The starting design is a 63-residue minibinder that rests mainly by its third helix against the ribonuclease VapC from Chloroflexota.

Target sequence: MPDALLFDTNAAIGLLNGDSQVEQIVDNTDEIFVPVIVIGELYLGAENSGRVEKNLRRVDQFAQRYAILSCDEDTARWYGRIAAQLRSKGRPIPQNDIWIAAIARQHELTLLTRDDHFKQVDGLQMQAW

Starting design: MTLMEKAEEGEPLTHEEKDKLFKYYRGIDPDEDVDIDMAIHGISLDAEKDGITFLEALKKYLQ

The two are predicted to dock like this:
Amino acid sequence: MPDALLFDTNAAIGLLNGDSQVEQIVDNTDEIFVPVIVIGELYLGAENSGRVEKNLRRVDQFAQRYAILSCDEDTARWYGRIAAQLRSKGRPIPQNDIWIAAIARQHELTLLTRDDHFKQVDGLQMQAW
Amino acid sequence: MTLMEKAEEGEPLTHEEKDKLFKYYRGIDPDEDVDIDMAIHGISLDAEKDGITFLEALKKYLQ
């Protein structure tokens, strides 16, 4: 088990919903980081939900509990490198996933994900649940 | 068009329609107040990212 993990959006949703596999991983991991892009996708989900105010509060609490990693100039350099590499391979992935991968590469963090799109990113460390 | 027909054909679904489908396939009473909104969002994102229907993404989620 790595000492630190970076969550993708579905891993974060799993934790919000009490997924036992995700909870077990969190219990055995020293540090959990969440990309700000993932927080944005969670807020989008809350805004589009059947219970907007309840879900906004759930996302607020989640965002307060875990360390959030934002984008900076170094993230942007990684974004350009990864996007160019994916373009040269003819393997585009959703733009938000490129930003998530850029944060993971910048901080040398293992990304907790089930999304096969990330397999196209060279040098990205990945773990599934 | 029935809900199942809409789902199989990939027609746009409302949140309420997605809620009904989720409960149907999980075996949950459609009137039960279960907190599934964020799971529905994750399934919807997967459907968009993978270019598949919500129903296809839901079936993968439930495996």

From that helix, binder Met38 reaches target Leu16, Leu42, Gly45 and Asn55, while binder Lys49 pairs with target Asp97. Binder His15 and Asp37 meet the target's loop from Ser49 to Arg51, and binder Asp33 and Asp35 face basic side chains nearby. All structures and binding effects here are model predictions, and experiments might show otherwise.

The first variant changes Ala39 to Val, Leu45 to Ile and Lys49 to Met, all in helix 3. Ala39 grazes target Ile13 and Asn17, Leu45 lies against target Glu41, and Lys49 contacts target Pro94 and Asp97. It comes out far behind the start in the prediction, with no reliable placement. Methionine cannot form a salt bridge, and beta-branched valine and isoleucine may strain the helix.

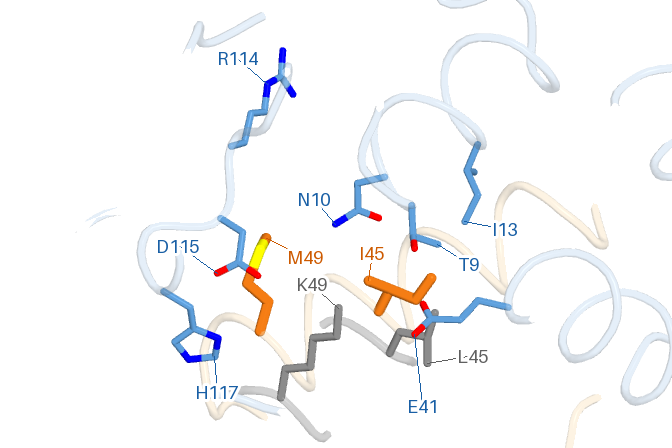
Binder Lys49 to Met and Leu45 to Ile near target Asn10, Glu41 and Asp115, with old side chains gray, new ones orange and target residues blue. Here and below, any dashes link polar atoms that lie close in one sampled model; some don't hold up in repeat predictions, and the text doesn't count them.

Next, His15 in helix 2 becomes Leu and Lys49 becomes Val. His15 touches target Ser49 and hydrogen bonds to the backbone of target Gly50. Predicted affinity decreases sharply, and the binding mode is uncertain. Neither hydrocarbon side chain can supply its predecessor's polar bond.

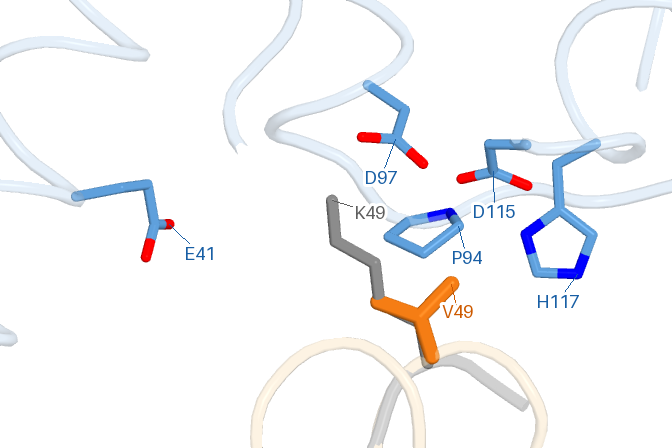
Binder Lys49 to Val near target Glu41, Pro94 and Asp97.

Another variant combines Asp37 to Glu, Ala39 to Phe and Lys49 to Gly. Asp37, in helix 3, hydrogen bonds to target Asn55 and the backbone of target Gly50 and Arg51. The result is far inferior by the score and cannot be placed with confidence. Glutamate may overreach this site, although the added ring or missing lysine could also be responsible.

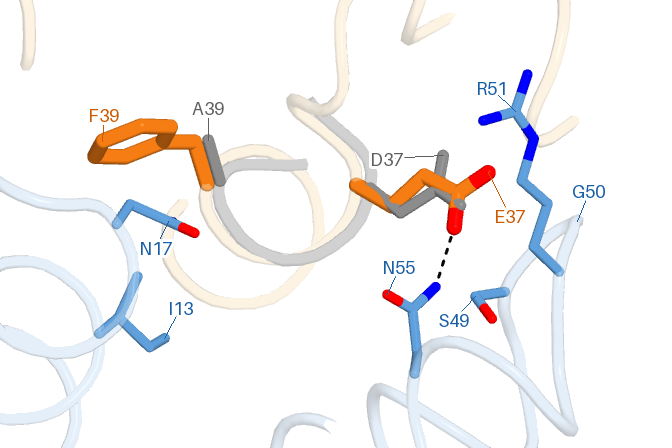
Binder Asp37 to Glu and Ala39 to Phe near target Asn17, Gly50 and Arg51.

Asp35 then changes to Gly and Asp50 to His. The first, in a loop, forms salt bridges with target Lys54 and Arg58; the second, in helix 3, sits near the like charge of target Asp115. The pair is predicted to weaken binding. His50 bonds to target Asp115 and touches target His117, and the Gly35 backbone bonds to target Asn17. These gains apparently cannot offset losing Asp35's bridges, Asp37's bond to target Gly50 and binder Asp46's bond to target Asn10.

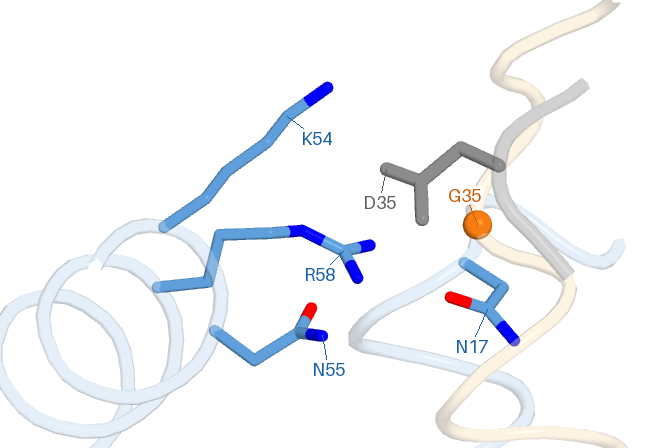
Binder Asp35 to Gly near target Asn17, Lys54 and Arg58.

The following variant takes His15 to Tyr, Ala39 to Met and Gly42 to Phe. Gly42, in helix 3, only brushes target Asn10 and Ile13. These changes are predicted to destabilize the complex greatly, and no dependable arrangement emerges. Bulk replacing the two small residues may hold the helix off the target.

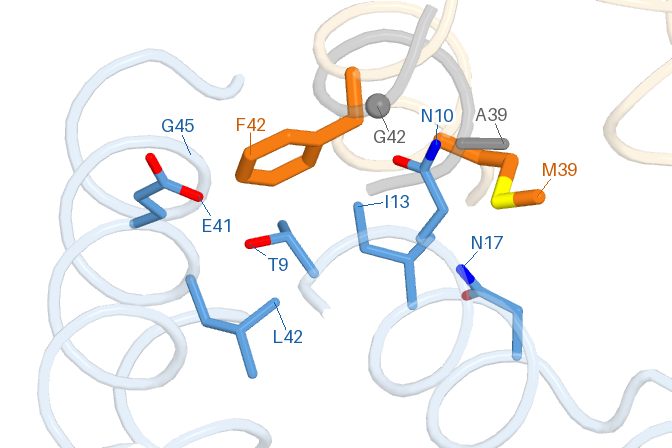
Binder Gly42 to Phe and Ala39 to Met near target Asn10, Ile13 and Asn17.

His15 to Tyr is also paired with Asp35 to Phe, altering the partners of target Gly50, Lys54 and Arg58. Predicted affinity decreases steeply, with the docking unresolved. Tyrosine may not reproduce histidine's backbone bond, and phenylalanine offers the basic residues no countercharge.

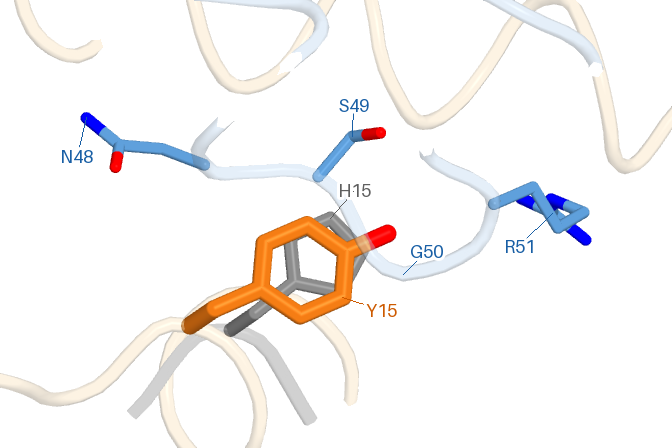
Binder His15 to Tyr near target Ser49, Gly50 and Arg51.

Asp35 to Gln comes with His41 to Phe and Asp46 to Ser, both in helix 3. His41 bonds to the backbone of target Glu41 and Gly45, and Asp46 to target Asn10. Predicted affinity is essentially unchanged, and the start is retained. Gln35 lies against target Arg58, Phe41 covers target Glu41, Leu44 and Gly45, and Ser46 keeps the hydrogen bond. Added packing may balance the lost polar interactions.

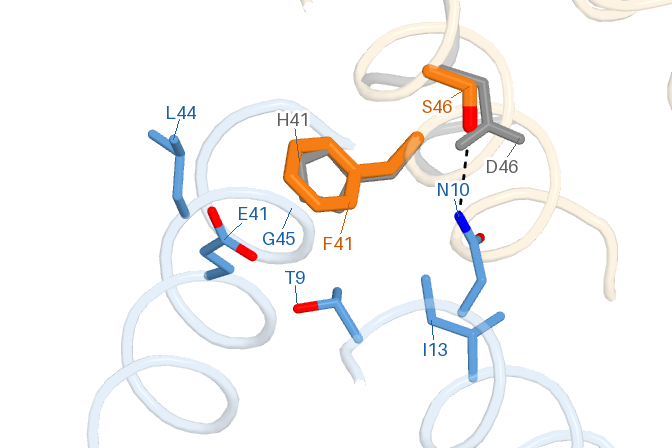
Binder His41 to Phe and Asp46 to Ser near target Asn10, Glu41 and Gly45.

In the next variant, Asp37 becomes Ser and Lys49 becomes His, at the contacts with target Arg51 and Asp97. It falls far behind in the prediction and finds no convincing position. Both replacements are shorter and largely uncharged, so they may fail to engage those partners.

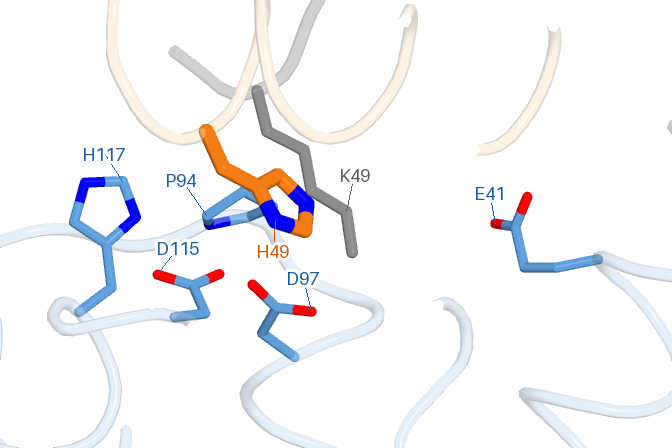
Binder Lys49 to His near target Glu41, Pro94 and Asp97.

Met38 to Phe is then combined with His41 to Phe. Met38 occupies the largely nonpolar site around target Leu16 and Leu42, while His41 lies along target Leu44 and Gly45. The pair is predicted to strengthen binding, and both changes enter the best design so far. Phe38 keeps methionine's contacts and adds target Ala46, Arg58 and Val59, while Phe41 sits as it did earlier. Fuller filling at position 38 is the likely reason, since Phe41 also appeared in a neutral variant, though neither change is isolated.

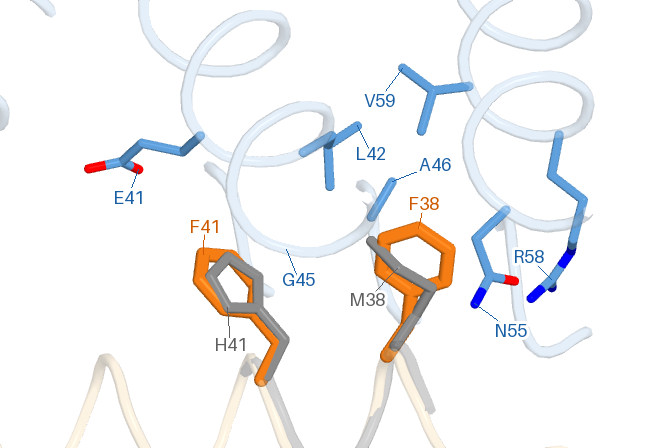
Binder Met38 to Phe and His41 to Phe near target Leu42, Gly45, Ala46 and Val59.

On this background, Asp35 changes to Leu, Asp46 to Pro and Asp50 to Asn. These aspartates face target Arg58, Asn10 and Asp115, respectively. By the score, the variant is far inferior. Leu35 touches target Arg51 and Arg58 without a salt bridge, Pro46 only skims target Asn10, and Asn50 skims target His117. Lost polar bonds and a proline within the helix probably outweigh any relief of repulsion.

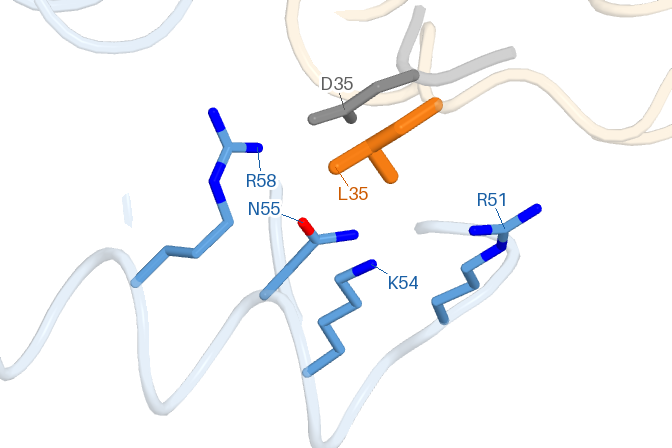
Binder Asp35 to Leu near target Arg51, Lys54 and Arg58.

Asp33 to Gln and Asp35 to Tyr alter the loop residues paired with target Arg51 and Arg58. Together they are predicted to weaken binding substantially. Gln33 hardly reaches the arginine, Tyr35 contacts target Asn17, and binder Asp37 loses its bond to the target Arg51 backbone. This basic patch probably needs some negative charge opposite it.

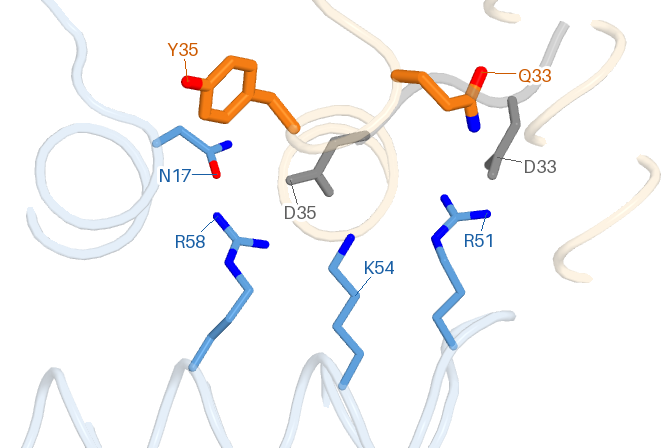
Binder Asp35 to Tyr and Asp33 to Gln near target Asn17, Arg51 and Arg58.

Asp33, the partner of target Arg51, next becomes Ala, while Asp46, bonded to target Asn10, becomes Glu. Predicted affinity decreases. Neither new residue holds a lasting contact. Alanine cannot pair with arginine, and glutamate may be too long for a bond that both aspartate and serine make.

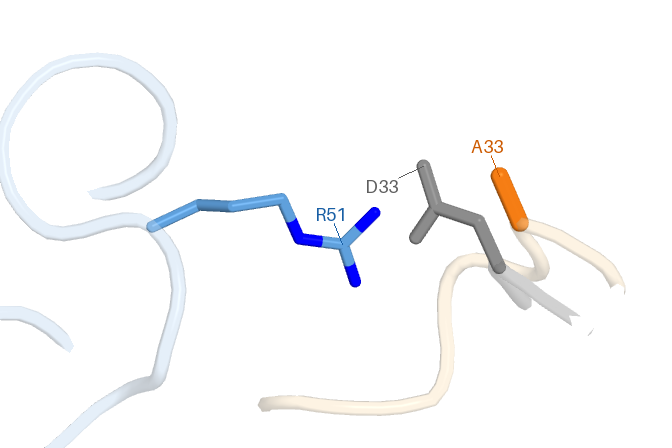
Binder Asp33 to Ala near target Arg51.

Glu11 to Phe, in a loop, and Glu16 to Lys, in helix 2, involve residues without persistent target contacts. The variant comes out about level in the prediction and is not kept. The replacements also stay clear of the target, which probably explains the indifference.

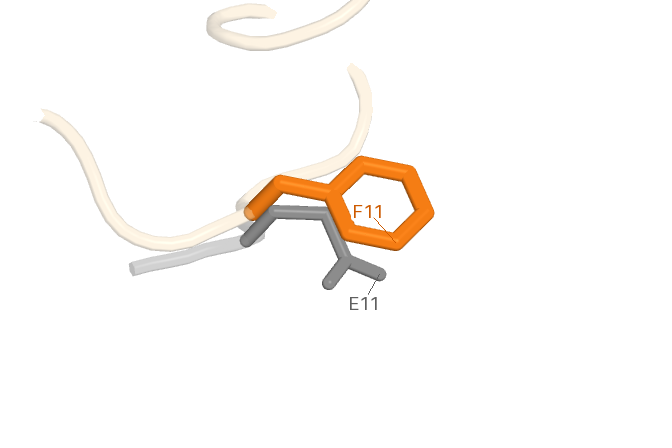
Binder Glu11 to Phe, with no target residue close enough to draw.

Another variant changes Thr14 to Ser, Phe38 to Trp and Phe41 to Ala. Thr14 is a loop residue off the interface, Phe38 fills the site by target Leu16 and Leu42, and Phe41 rests on target Glu41, Leu44 and Gly45. The combination is predicted to stabilize the complex and becomes the best design so far. Trp38 gives up target Arg58 but reaches target Ile13 and hydrogen bonds to target Asn55. Ala41 makes only light contact, and Ser14 none. Binder Lys49 gains a salt bridge with target Glu41, while Asp35 shifts from target Arg58 toward Arg51. The indole may suit a nonpolar site with a polar rim, and alanine may give it room, but their contributions are not separated.

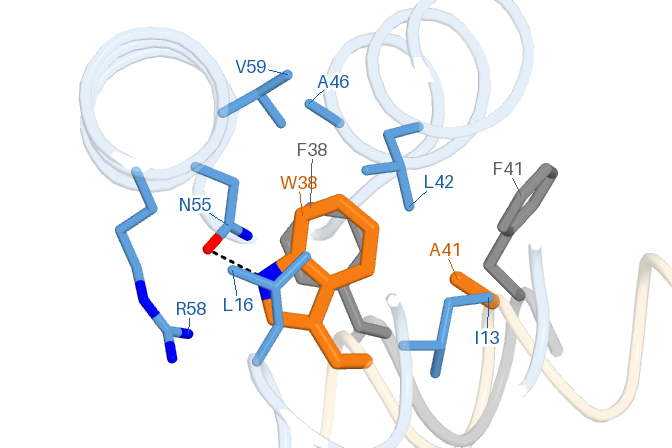
Binder Phe38 to Trp and Phe41 to Ala near target Ile13, Leu16, Leu42 and Asn55.

From there, His15 becomes Ser, Asp33 becomes Tyr and Gly42 becomes Asn. The old residues meet target Gly50, Arg51 and, lightly, Asn10. The variant lands far behind in the prediction. Tyr33 bonds to target Arg51 and Asn42 to target Asn10, but Ser15 scarcely reaches the target loop, and binder Asp37 loses its backbone bonds there. A loosened hold on that loop is a plausible cause.

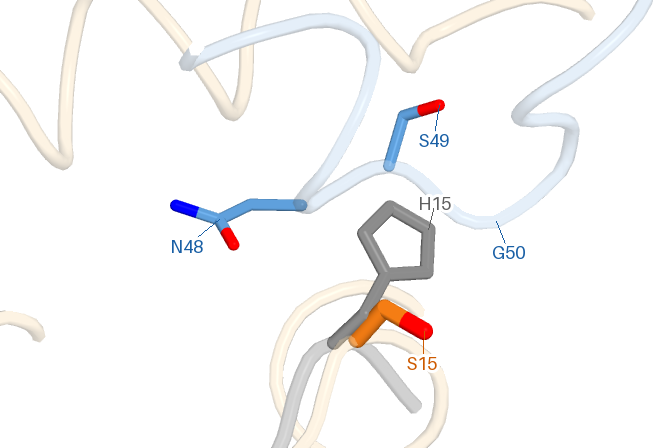
Binder His15 to Ser near target Asn48, Ser49 and Gly50.

His15 to Phe follows, with Ala39 to Val and Leu45 to Glu. His15 bonds to target Gly50, Ala39 grazes target Asn17, and Leu45 now touches target Thr9. A large decrease in predicted affinity results. Phe15 keeps the packing without the hydrogen bond, and Val39 adds nothing evident. Glu45 approaches target Glu41, which loses its bridge to binder Lys49, so repulsion probably contributes.

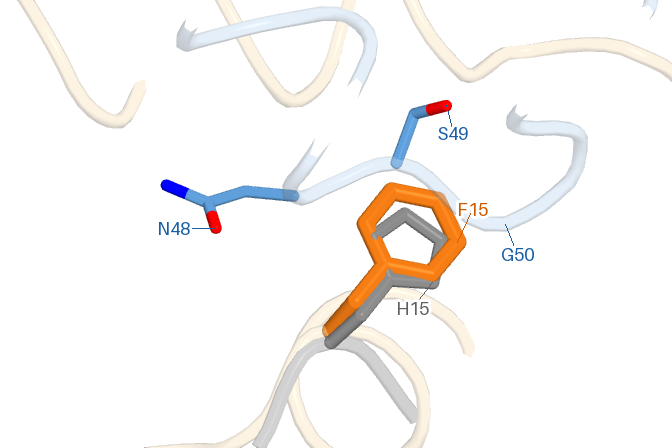
Binder His15 to Phe near target Asn48, Ser49 and Gly50.

Asp46 to Glu is then paired with Lys49 to Asn. Asp46 bonds to target Asn10, and Lys49 bridges target Glu41 and Asp97. The variant is predicted to destabilize the complex severely. Glu46 again has no lasting partner, and Asn49 merely brushes target Pro94, Asp115 and His117. The acidic patch seems to require lysine's reach and charge.

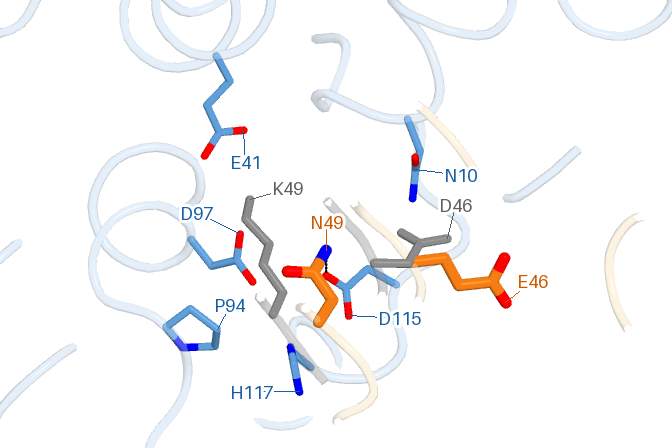
Binder Lys49 to Asn and Asp46 to Glu near target Asn10, Glu41 and Asp97.

Asp37 to Asn is combined with Gly42 to Arg and Leu45 to Val. Asp37 now also forms a salt bridge with target Arg51, while Gly42 and Leu45 lie by target Asn10 and Thr9. The variant proves far inferior by the score, with no trustworthy binding mode. The lost charge, crowding by arginine or valine's poor helix propensity could each contribute.

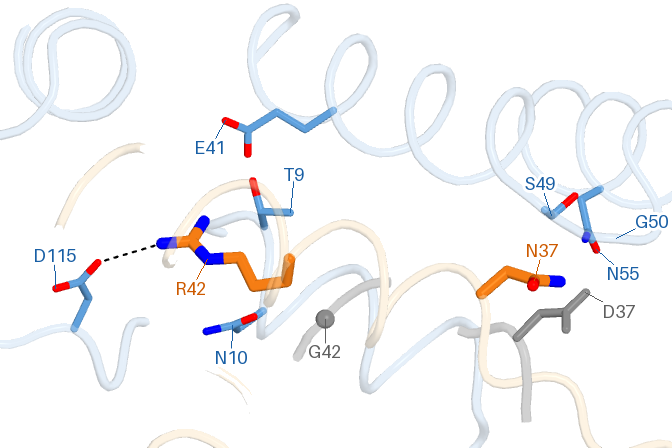
Binder Asp37 to Asn and Gly42 to Arg near target Asn10, Gly50 and Asn55.

Asp35 to Tyr is tested with Trp38 to Gln. Asp35 bridges target Arg51 and Lys54, and Trp38 spans the site from target Ile13 to Val59. This is predicted to weaken binding greatly, leaving the placement uncertain. Glutamine is probably too small and polar for that site, and tyrosine removes a countercharge.

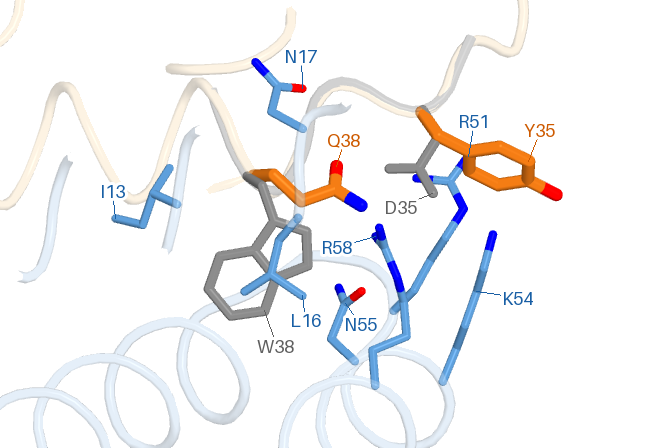
Binder Trp38 to Gln and Asp35 to Tyr, laid onto the earlier design's pose, near target Leu16, Arg51 and Asn55.

The best design overall carries Thr14 to Ser, Met38 to Trp and His41 to Ala. It comes out far ahead of the start in the prediction, with a confidently modelled interface.

Final design: MTLMEKAEEGEPLSHEEKDKLFKYYRGIDPDEDVDIDWAIAGISLDAEKDGITFLEALKKYLQ

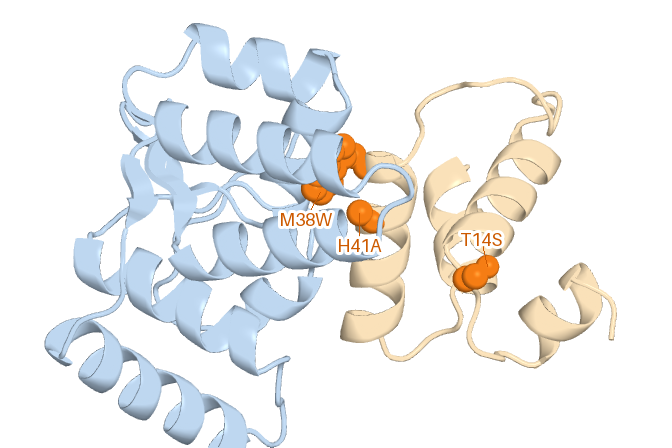
The whole final complex, with the target pale blue, the binder pale orange and side chains that differ from the start as orange spheres.

The predictions favor a large aromatic residue at binder position 38, best of all tryptophan alongside Ala41, filling the site around target Leu16, Leu42 and Val59 and bonding to target Asn55. They favor His15 and Asp37 against the backbone of the target loop at Gly50, Asp33 and Asp35 opposite target Arg51 and Lys54, and Lys49 between target Glu41 and Asp97. Binder position 46 appears to suit a short hydrogen-bonding side chain for target Asn10, and position 45 suits leucine.

The predictions disfavor enlarging binder Ala39 or Gly42, placing an acid at position 45 or proline at 46, and replacing His15, Asp37 or Lys49, though glutamine at 35 is tolerated in one combination. Because every variant combines changes, these preferences are inferred from patterns and do not establish any single residue's contribution.